User: The target is Acylphosphatase, from bacteria, and the binder is a nanobody.
Target sequence: MDAQSTAEVRAHAFVHGRVQGVGFRNFVLQTARRLGLKGWARNRINGTVEVVAQGPKPAVEALLKALERGPALAYVTQVEVSWETPQPNEQTPFSLRATR
Starting nanobody, our first baseline: QVQLVESGGGSVQAGGSLRLSCAASGSISSINTVGWFRQAPGKEREGVAALLKYFDYTYYANSVKGRFTVSLDNAKNTVYLQMNSLKPEDTALYYCAASSDRDKITLREGFYDYWGQGTQVTVSA

Predicted complex (target, then binder):
């Protein structure tokens, strides 16, 4: 398997700002599914939106760029990103998880 | 250990450009993220831009998006901050900072372990 042509990357992001209660998770879900990404999103008790996205690097980066804007009612102050080792058991379709 | 030396600061009229450099030396193989911060007189130091070296991934504060660009010259172990369309509000002491932690990018200063001494940027109206 050629690392360049088939490699996946995994990003773990925390979105800060006025990002809960504004349709942010649905925005992420629709965007990630349009991009064909694996992963999930959830609200965090600390007020952030947590997003895990896995797939081809250009698609993951497109999602991360979209997080910087968010849906119309959001006001994003920062997107913190950690890159992780891809998980072989990460599944499609992209999903939402319960608040933690 | 890692030493960071900023250069390229100076005075410029509004609308002008400057390029800051951050040269790294020492145990630089362990550095994954480089950030630029600034502190204006009487204000808290704030993150401006960051670059995650391994993934060539960059992130910018809202106040500088579209005007500032961070880049890396691997051969020289130097990170640049290109500042265009400068405004008087960009006047500050600019710091380069680096982290050896995993592949994380953030503008929070507490994440960064190594800091330069800063270079002054002054933008006149």
């Amino acid at each position: 398997m050629d690392a360049q042509s088939t490699a996946e990357v995994r990003a773990h992001a925390f979105v800060h700002g006025r990002v809960q209660g504004v349709g942010f998770r649905n925005f992420v879900l629709q965007t990630a599914r349009r991009l064909g990404l694996k992963g999930w999103a959830r609200n965090r008790i600390n007020g952030t939106v947590e997003v895990v996205a896995q797939g081809p690097k250009p698609a993951v980066e497109a999602l991360l760029k979209a997080l910087e804007r968010g849906p119309a009612l959001a006001y994003v102050t920062q997107v913190e990103v950690s890159w992780e080792t891809p998980q072989p058991n990460e599944q499609t379709p992209f999903s939402l998880r319960a608040t933690r | 250990q890692v030493q960071l030396v900023e250069s390229g600061g100076g005075s410029v009229q509004a609308g002008g450009s400057l390029r800051l450099s951050c040269a790294a030396s020492g145990s630089i193989s362990s550095i994954n993220t480089v950030g630029w911060f600034r502190q204006a007189p009487g204000k808290e130091r704030e993150g401006v831009a960051a670059l995650l070296k391994y993934f060539d991934y960059t992130y910018y504060a809202n106040s500088v998006k579209g005007r500032f660009t961070v880049s890396l010259d691997n051969a020289k172990n130097t990170v640049y901050l290109q500042m265009n369309s400068l405004k008087p509000e960009d006047t500050a002491l600019y710091y380069c900072a680096a982290s050896s932690d995993r592949d994380k990018i953030t503008l929070r200063e507490g994440f960064y372990d190594y800091w330069g001494q800063g270079t002054q940027v002054t933008v006149s109206a």
Structures and outcomes alike are computed, not measured: each substitution's effect is inferred from how a structure prediction model rates the interface. Residues are numbered sequentially along each chain. First, explain whether the I28T + F55M + R108H mutant gains or loses affinity for the target compared with the baseline.

Reply: It is predicted to gain affinity, by a large margin, so it becomes the new baseline. Position 28, in CDR1, has no steady target contact before or after. In CDR2, Phe55 lies against the target's Trp83 and its backbone hydrogen-bonds to the target's Lys57. Met55 keeps both contacts and adds packing against Val9 and Lys57. In CDR3, Arg108 gives up a salt bridge with the target's Glu80, and His108 only grazes Gln78 and Glu80. A flexible, greasy Met probably suits this patch, but the three substitutions came together, so none can claim the gain.

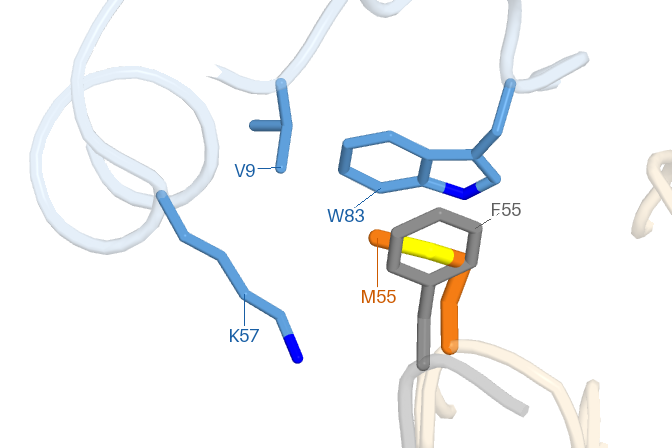
Close-up of F55M, with the old side chain in gray, the new one in orange and the target's Val9, Lys57 and Trp83 in blue. These views use one predicted model apiece and draw its polar contacts as dashes; the discussion ignores those that don't recur across predictions.

User: Next, K104R + L107I + H108V, all in CDR3. Would you keep this mutant or drop it?

Reply: Drop it; predicted binding suffers badly, and the baseline stands. In the baseline, Lys104 lightly touches the target's Glu80, Val81 and Ser82, Leu107 hydrogen-bonds to Gln78 through its backbone, and His108 brushes Gln78 and Glu80. With the substitutions, the model no longer places the nanobody with confidence, so there are no new contacts to trust. Arg keeps the positive charge of Lys, and Ile keeps the greasy character of Leu, while Val removes the polarity of His. The contacts don't show which change matters most.

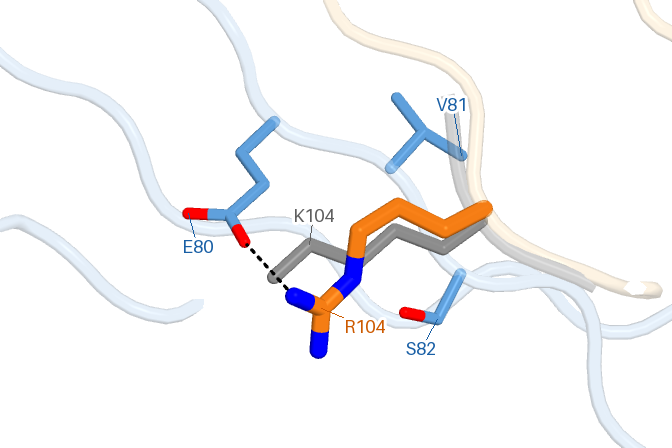
Close-up of K104R beside the target's Glu80, Val81 and Ser82.

User: I am working through a panel of designs and would really appreciate your view: does L52G + D103S + I105V make the binder stick better to the target?

Reply: No, it is predicted to make binding much worse, so the baseline is unchanged. Leu52, in CDR2, rests against the target's Trp83. In CDR3, Asp103 and Ile105 pair backbone to backbone with Trp83 and Val81, and Ile105 also packs against Val81. The mutant has no reliable predicted placement. Gly has no side chain to offer Trp83, which is a likely part of the problem, though the two CDR3 substitutions may share the blame.

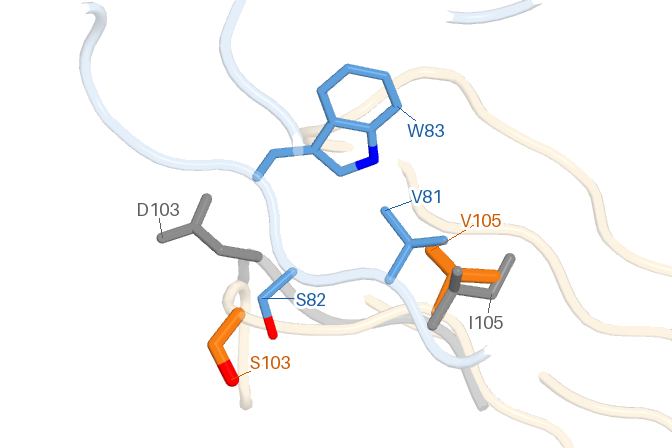
Close-up of D103S and I105V near the target's Val81, Ser82 and Trp83, with the mutant laid onto the earlier design's pose.

User: Now a single substitution in CDR2, Y59F. Does it hurt the binder's binding?

Reply: Yes, it is predicted to hurt binding severely, and the baseline carries on without it. Tyr59 packs against the target's Glu68, Gln78 and Val79, and its side chain also hydrogen-bonds to the backbone of Val79. Phe keeps the aromatic ring but lacks the hydroxyl, so it cannot make that bond. With nothing else changed, the loss belongs to this position, and the missing hydroxyl is the likely reason. The model finds no dependable pose for the mutant.

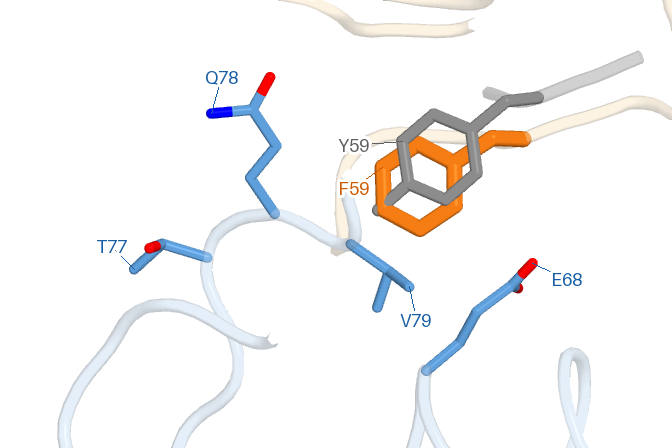
Close-up of Y59F among the target's Glu68, Thr77, Gln78 and Val79.

User: Report the expected binding outcome of L52A + Y57R + L107Y relative to the baseline.

Reply: Likely impaired relative to the baseline, and heavily so; it is not carried forward. In CDR2, Leu52 covers the target's Trp83, while Tyr57 packs against Glu61 and Leu64 on a helix and Val81 and Trp83 on strands. In CDR3, Leu107 contributes a backbone hydrogen bond to Gln78. The mutant's pose is too uncertain to read. Ala offers less surface than Leu, and Arg puts a charge where an aromatic ring met largely greasy neighbours, so both plausibly contribute. The trial cannot separate them from L107Y.

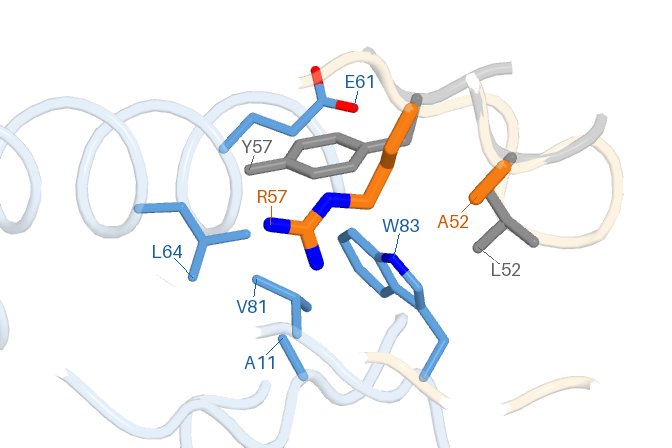
Close-up of Y57R and L52A near the target's Glu61, Leu64, Val81 and Trp83, with the mutant laid onto the earlier design's pose.

User: Is the Y57H + Y59K + L107S mutant a stronger binder than the baseline?

Reply: No, it is predicted to be far weaker, and the baseline holds. The two CDR2 tyrosines make broad contact: Tyr57 with the target's Glu61, Leu64, Val81 and Trp83, and Tyr59 with Glu68, Gln78 and Val79, plus its side-chain hydrogen bond to the Val79 backbone. Leu107, in CDR3, bonds to Gln78 through its backbone. None of this can be traced in the mutant, whose placement is unclear. Lys59 might be expected to like the nearby Glu68, but it loses the aromatic ring of Tyr, which may cost more. The share of each substitution is unknown.

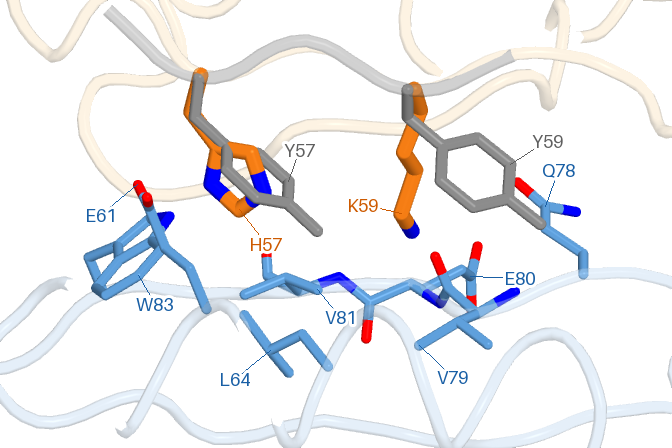
Close-up of Y59K and Y57H near the target's Glu61, Leu64, Gln78, Val79 and Trp83, with the mutant laid onto the earlier design's pose.

User: Explain whether the D103N + I105L mutant, both changes in CDR3, gains or loses affinity compared with the baseline.

Reply: It is predicted to lose a great deal of affinity, so the baseline is kept. Asp103 and Ile105 each pair with the target through the backbone, at Trp83 and Val81 respectively, and the Ile105 side chain packs against Val81. Asn is close to Asp in size but uncharged, and Leu is as greasy as Ile. Even so, the model loses its confident pose. The contacts don't explain why such modest changes should cost so much, or which one does.

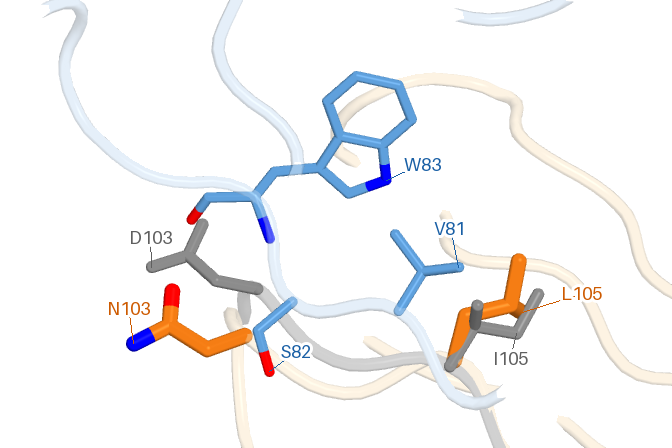
Close-up of D103N and I105L near the target's Val81, Ser82 and Trp83, with the mutant laid onto the earlier design's pose.

User: Would you keep or drop S100T + D103M, also in CDR3?

Reply: Keep it; predicted binding improves, and this mutant is the new baseline. Position 100 has no steady target contact with either residue. Met103 makes the same backbone-to-backbone hydrogen bond with the target's Trp83 that Asp103 made, which suggests that the acidic side chain isn't needed there. Elsewhere, Tyr57 loses its packing against Val81. The listed contacts therefore don't account for the gain, and the two substitutions can't be told apart.

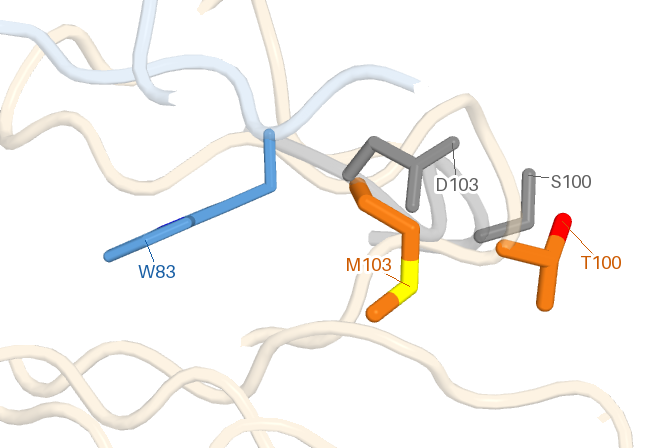
Close-up of D103M and S100T, with the target's Trp83 drawn.

User: On that new baseline, does R102Y in CDR3 make the binder stick better to the target?

Reply: No, it is predicted to make binding worse, though without the collapse seen in several other mutants. The baseline stays. Arg102 touches the target's Ser82 only lightly, and Tyr102 has no steady contact at all. This is a lone substitution, so the loss is its own. Swapping a long, positively charged side chain for an aromatic one gives up that small contact, but this seems a thin explanation for the whole drop.

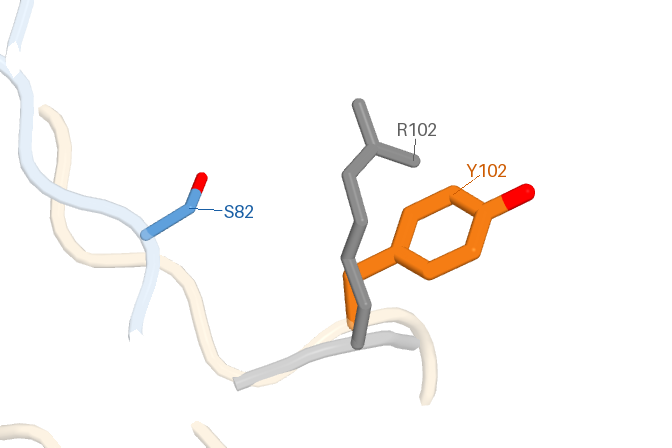
Close-up of R102Y near the target's Ser82.

User: Does R102K + K104R + I105M hurt the binder's binding?

Reply: Yes, it is predicted to hurt binding badly, and nothing is carried forward. Arg102 grazes the target's Ser82, Lys104 lightly meets Glu80, Val81 and Ser82, and Ile105 both pairs with the Val81 backbone and packs against that residue. The first two substitutions keep a positive charge and the third keeps a greasy side chain, yet the predicted pose becomes unreliable. The contacts don't reveal the cause. Met is longer and more flexible than Ile, which may fit less well against Val81, but that is only a possibility.

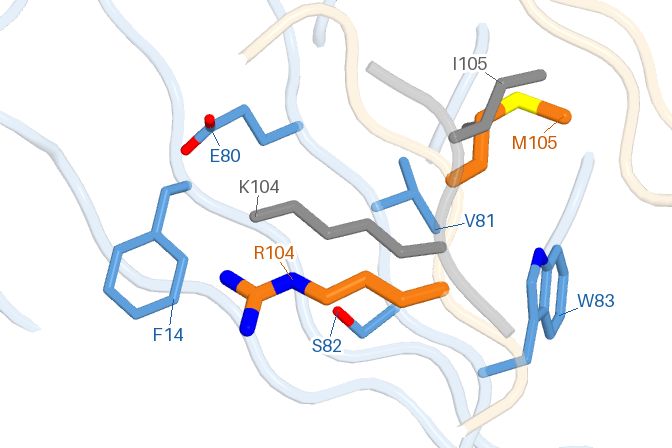
Close-up of K104R and I105M near the target's Glu80, Val81, Ser82 and Trp83.

User: Report the expected binding outcome of H108F, alone in CDR3, relative to the baseline.

Reply: Likely improved relative to the baseline, so Phe108 is carried forward. His108 only skims the target's Gln78 and Glu80, whereas Phe108 packs against both and also reaches His16. Nearby, the binder's Lys104 gains a salt bridge with Glu80 and packs against Ser82, while Tyr57 loses its contact with Glu61. The substitution stands alone, so the predicted gain is its own. The larger aromatic side chain probably helps by covering more of the target.

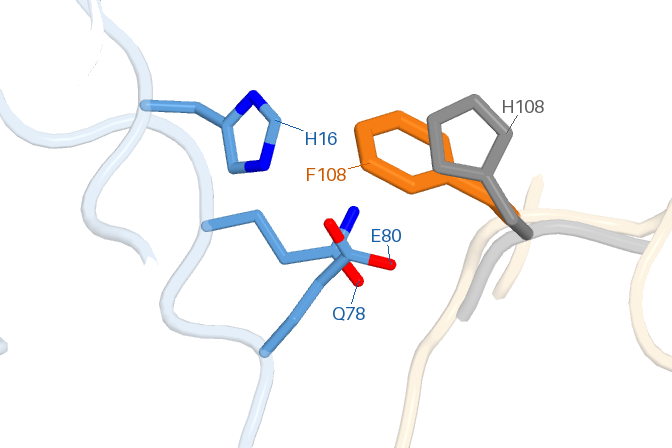
Close-up of H108F against the target's His16, Gln78 and Glu80.

User: With Phe108 in place, is the Y57H + R102Y + L107A mutant a stronger binder than the baseline?

Reply: No, it is predicted to be much weaker, and the baseline remains. Tyr57 packs against the target's Leu64 and Trp83, Arg102 lightly touches Ser82, and Leu107 now packs against Gln78 as well as bonding to it through the backbone. The mutant has no trustworthy pose. R102Y alone was predicted to be harmful on the previous baseline, but less drastically, so the other two substitutions probably add to the damage. Ala107 has less side chain to lay against Gln78, and His57 is smaller and more polar than Tyr.

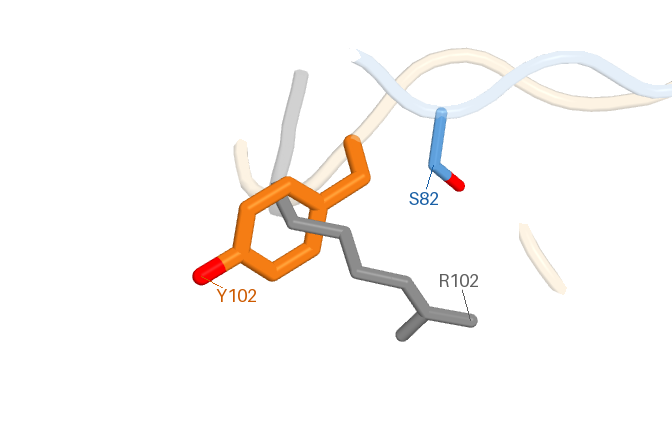
Close-up of R102Y near the target's Ser82, with the mutant laid onto the earlier design's pose.

User: Explain whether L52W, a single CDR2 substitution, gains or loses affinity compared with the baseline.

Reply: It is predicted to lose affinity, and heavily, so Leu52 stays. Leu52 packs against the target's Trp83. Trp could in principle offer more surface to that aromatic neighbour, but the model can't settle on a pose. Since this is the only change, the fault lies with Trp52, and its bulk is the likely reason.

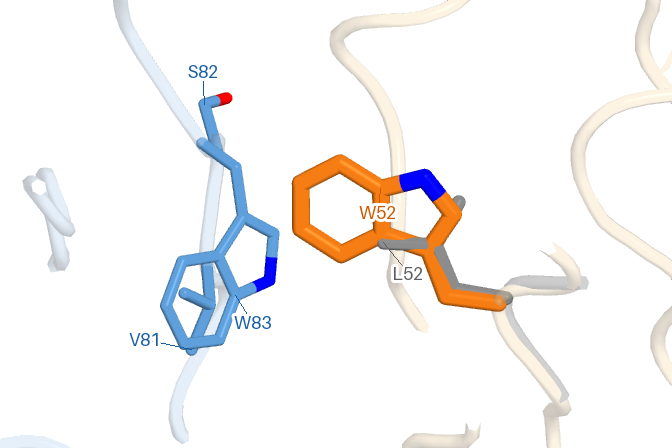
Close-up of L52W near the target's Val81, Ser82 and Trp83, with the mutant laid onto the earlier design's pose.

User: Would you keep or drop Y57F + I105F + F108A?

Reply: Drop it; predicted binding suffers greatly, and the baseline is untouched. Tyr57 packs against the target's Leu64 and Trp83, Ile105 pairs with and packs against Val81, and Phe108 covers His16, Gln78 and Glu80. No firm pose survives. Ala108 is too small to replace the contacts of Phe108, a likely share of the loss. Phe57 lacks only the hydroxyl of Tyr, and Phe105 is bulkier than Ile, but their effects can't be isolated here.

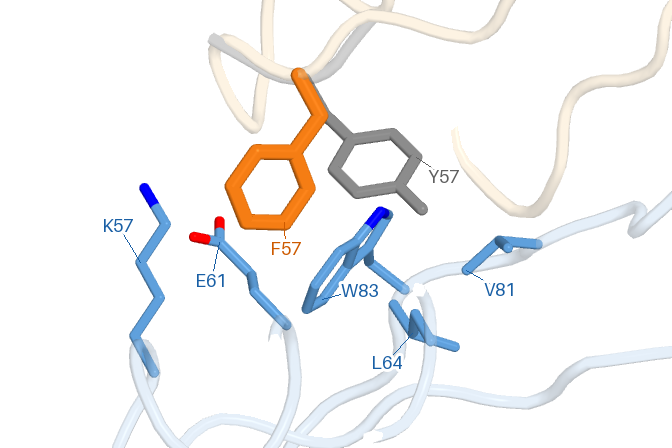
Close-up of Y57F near the target's Lys57, Glu61, Leu64, Val81 and Trp83, with the mutant laid onto the earlier design's pose.

User: And does L52T + Y57I + F108L make the binder stick better to the target?

Reply: No, it is predicted to make binding far worse, and the baseline is retained. Leu52 and Tyr57 both lie against the target's Trp83, with Tyr57 also reaching Leu64, and Phe108 packs against His16, Gln78 and Glu80. The mutant's position on the target is left unresolved. Thr is smaller and more polar than Leu, and Ile57 and Leu108 both replace aromatic rings. Loss of packing surface is a reasonable inference, with the blame shared in unknown proportions.

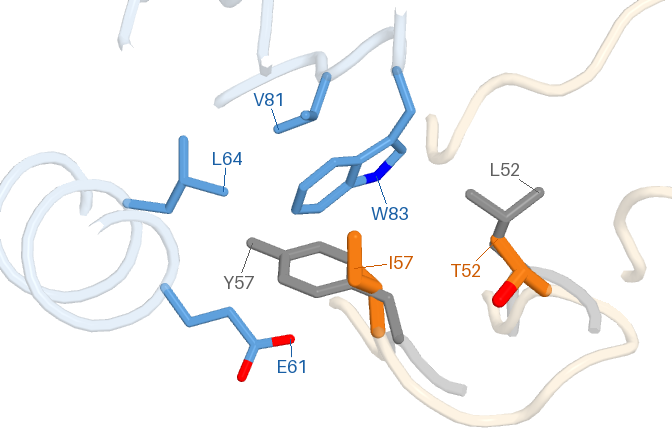
Close-up of Y57I and L52T near the target's Glu61, Leu64, Val81 and Trp83, with the mutant laid onto the earlier design's pose.

User: Does I105L + T106V + L107A, three neighbours in CDR3, hurt the binder's binding?

Reply: Yes, it is predicted to hurt binding severely, so the baseline does not change. Ile105 pairs with and packs against the target's Val81, Thr106 hydrogen-bonds to Gln78 and Glu80, and Leu107 bonds to Gln78 through its backbone while packing against it. The model gives no confident arrangement for the mutant. Val is similar in size to Thr but has no hydroxyl for hydrogen bonding, which probably matters beside two polar residues. The other two changes may also contribute.

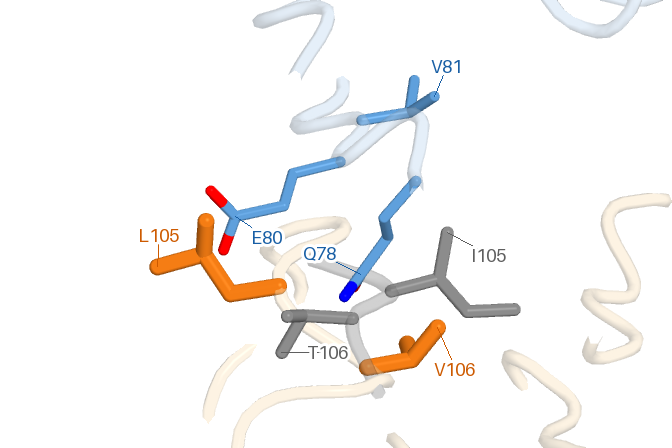
Close-up of I105L and T106V near the target's Gln78, Glu80 and Val81, with the mutant laid onto the earlier design's pose.

User: Which design comes out on top?

Reply: The H108F mutant, which is the current baseline. It differs from the start by I28T, F55M, S100T, D103M and H108F, and is predicted to bind far better than the starting nanobody.
Final design: QVQLVESGGGSVQAGGSLRLSCAASGSTSSINTVGWFRQAPGKEREGVAALLKYMDYTYYANSVKGRFTVSLDNAKNTVYLQMNSLKPEDTALYYCAASTDRMKITLFEGFYDYWGQGTQVTVSA

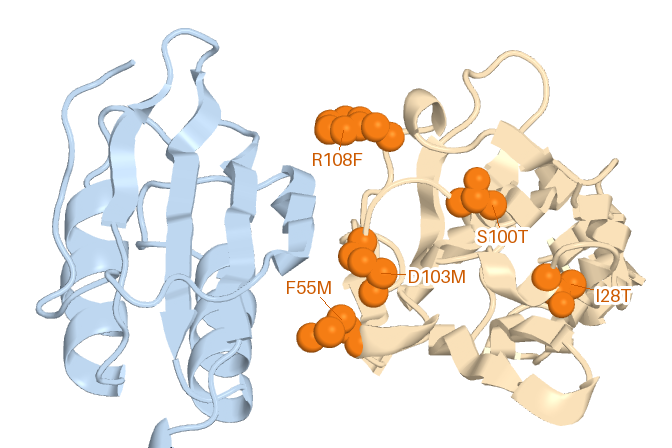
The whole final complex, with the target in pale blue, the binder in pale orange and the side chains that differ from the start as orange spheres.

User: So what does this target want from a binder?

Reply: The predictions favor a greasy and aromatic CDR2 beside a CDR3 that pairs with the target's strand from Gln78 to Trp83. At 52, they favor Leu against Trp83: Trp fails alone, and Gly, Ala and Thr fail in company. Met55 serves well near Lys57 and Trp83, though it arrived with other changes. Tyr is the safe choice at 57, where every replacement came in a failing combination. Tyr59 has the clearest case, because losing its hydroxyl alone is predicted to be ruinous.

In CDR3, position 103 works through its backbone and accepts Met, while Ser and Asn appear only in failing combinations. Ile105, Thr106 and Leu107 are best left alone, since no mutant that alters them holds up, though none tests them singly. An aromatic Phe at 108 is favored over His, and smaller greasy residues there appear only in failures. Positive charge suits 102 and 104, near Ser82 and Glu80, but even Lys-Arg exchanges occur only in failing mutants. Framework Asn62, which bonds to the Val76 backbone, and Lys65, which forms a salt bridge with Glu68, were never varied, so keeping them is simply prudent.

What to avoid, on these predictions, is trimming or overfilling the Leu52 site, removing the Tyr59 hydroxyl, and changing several contact residues at once.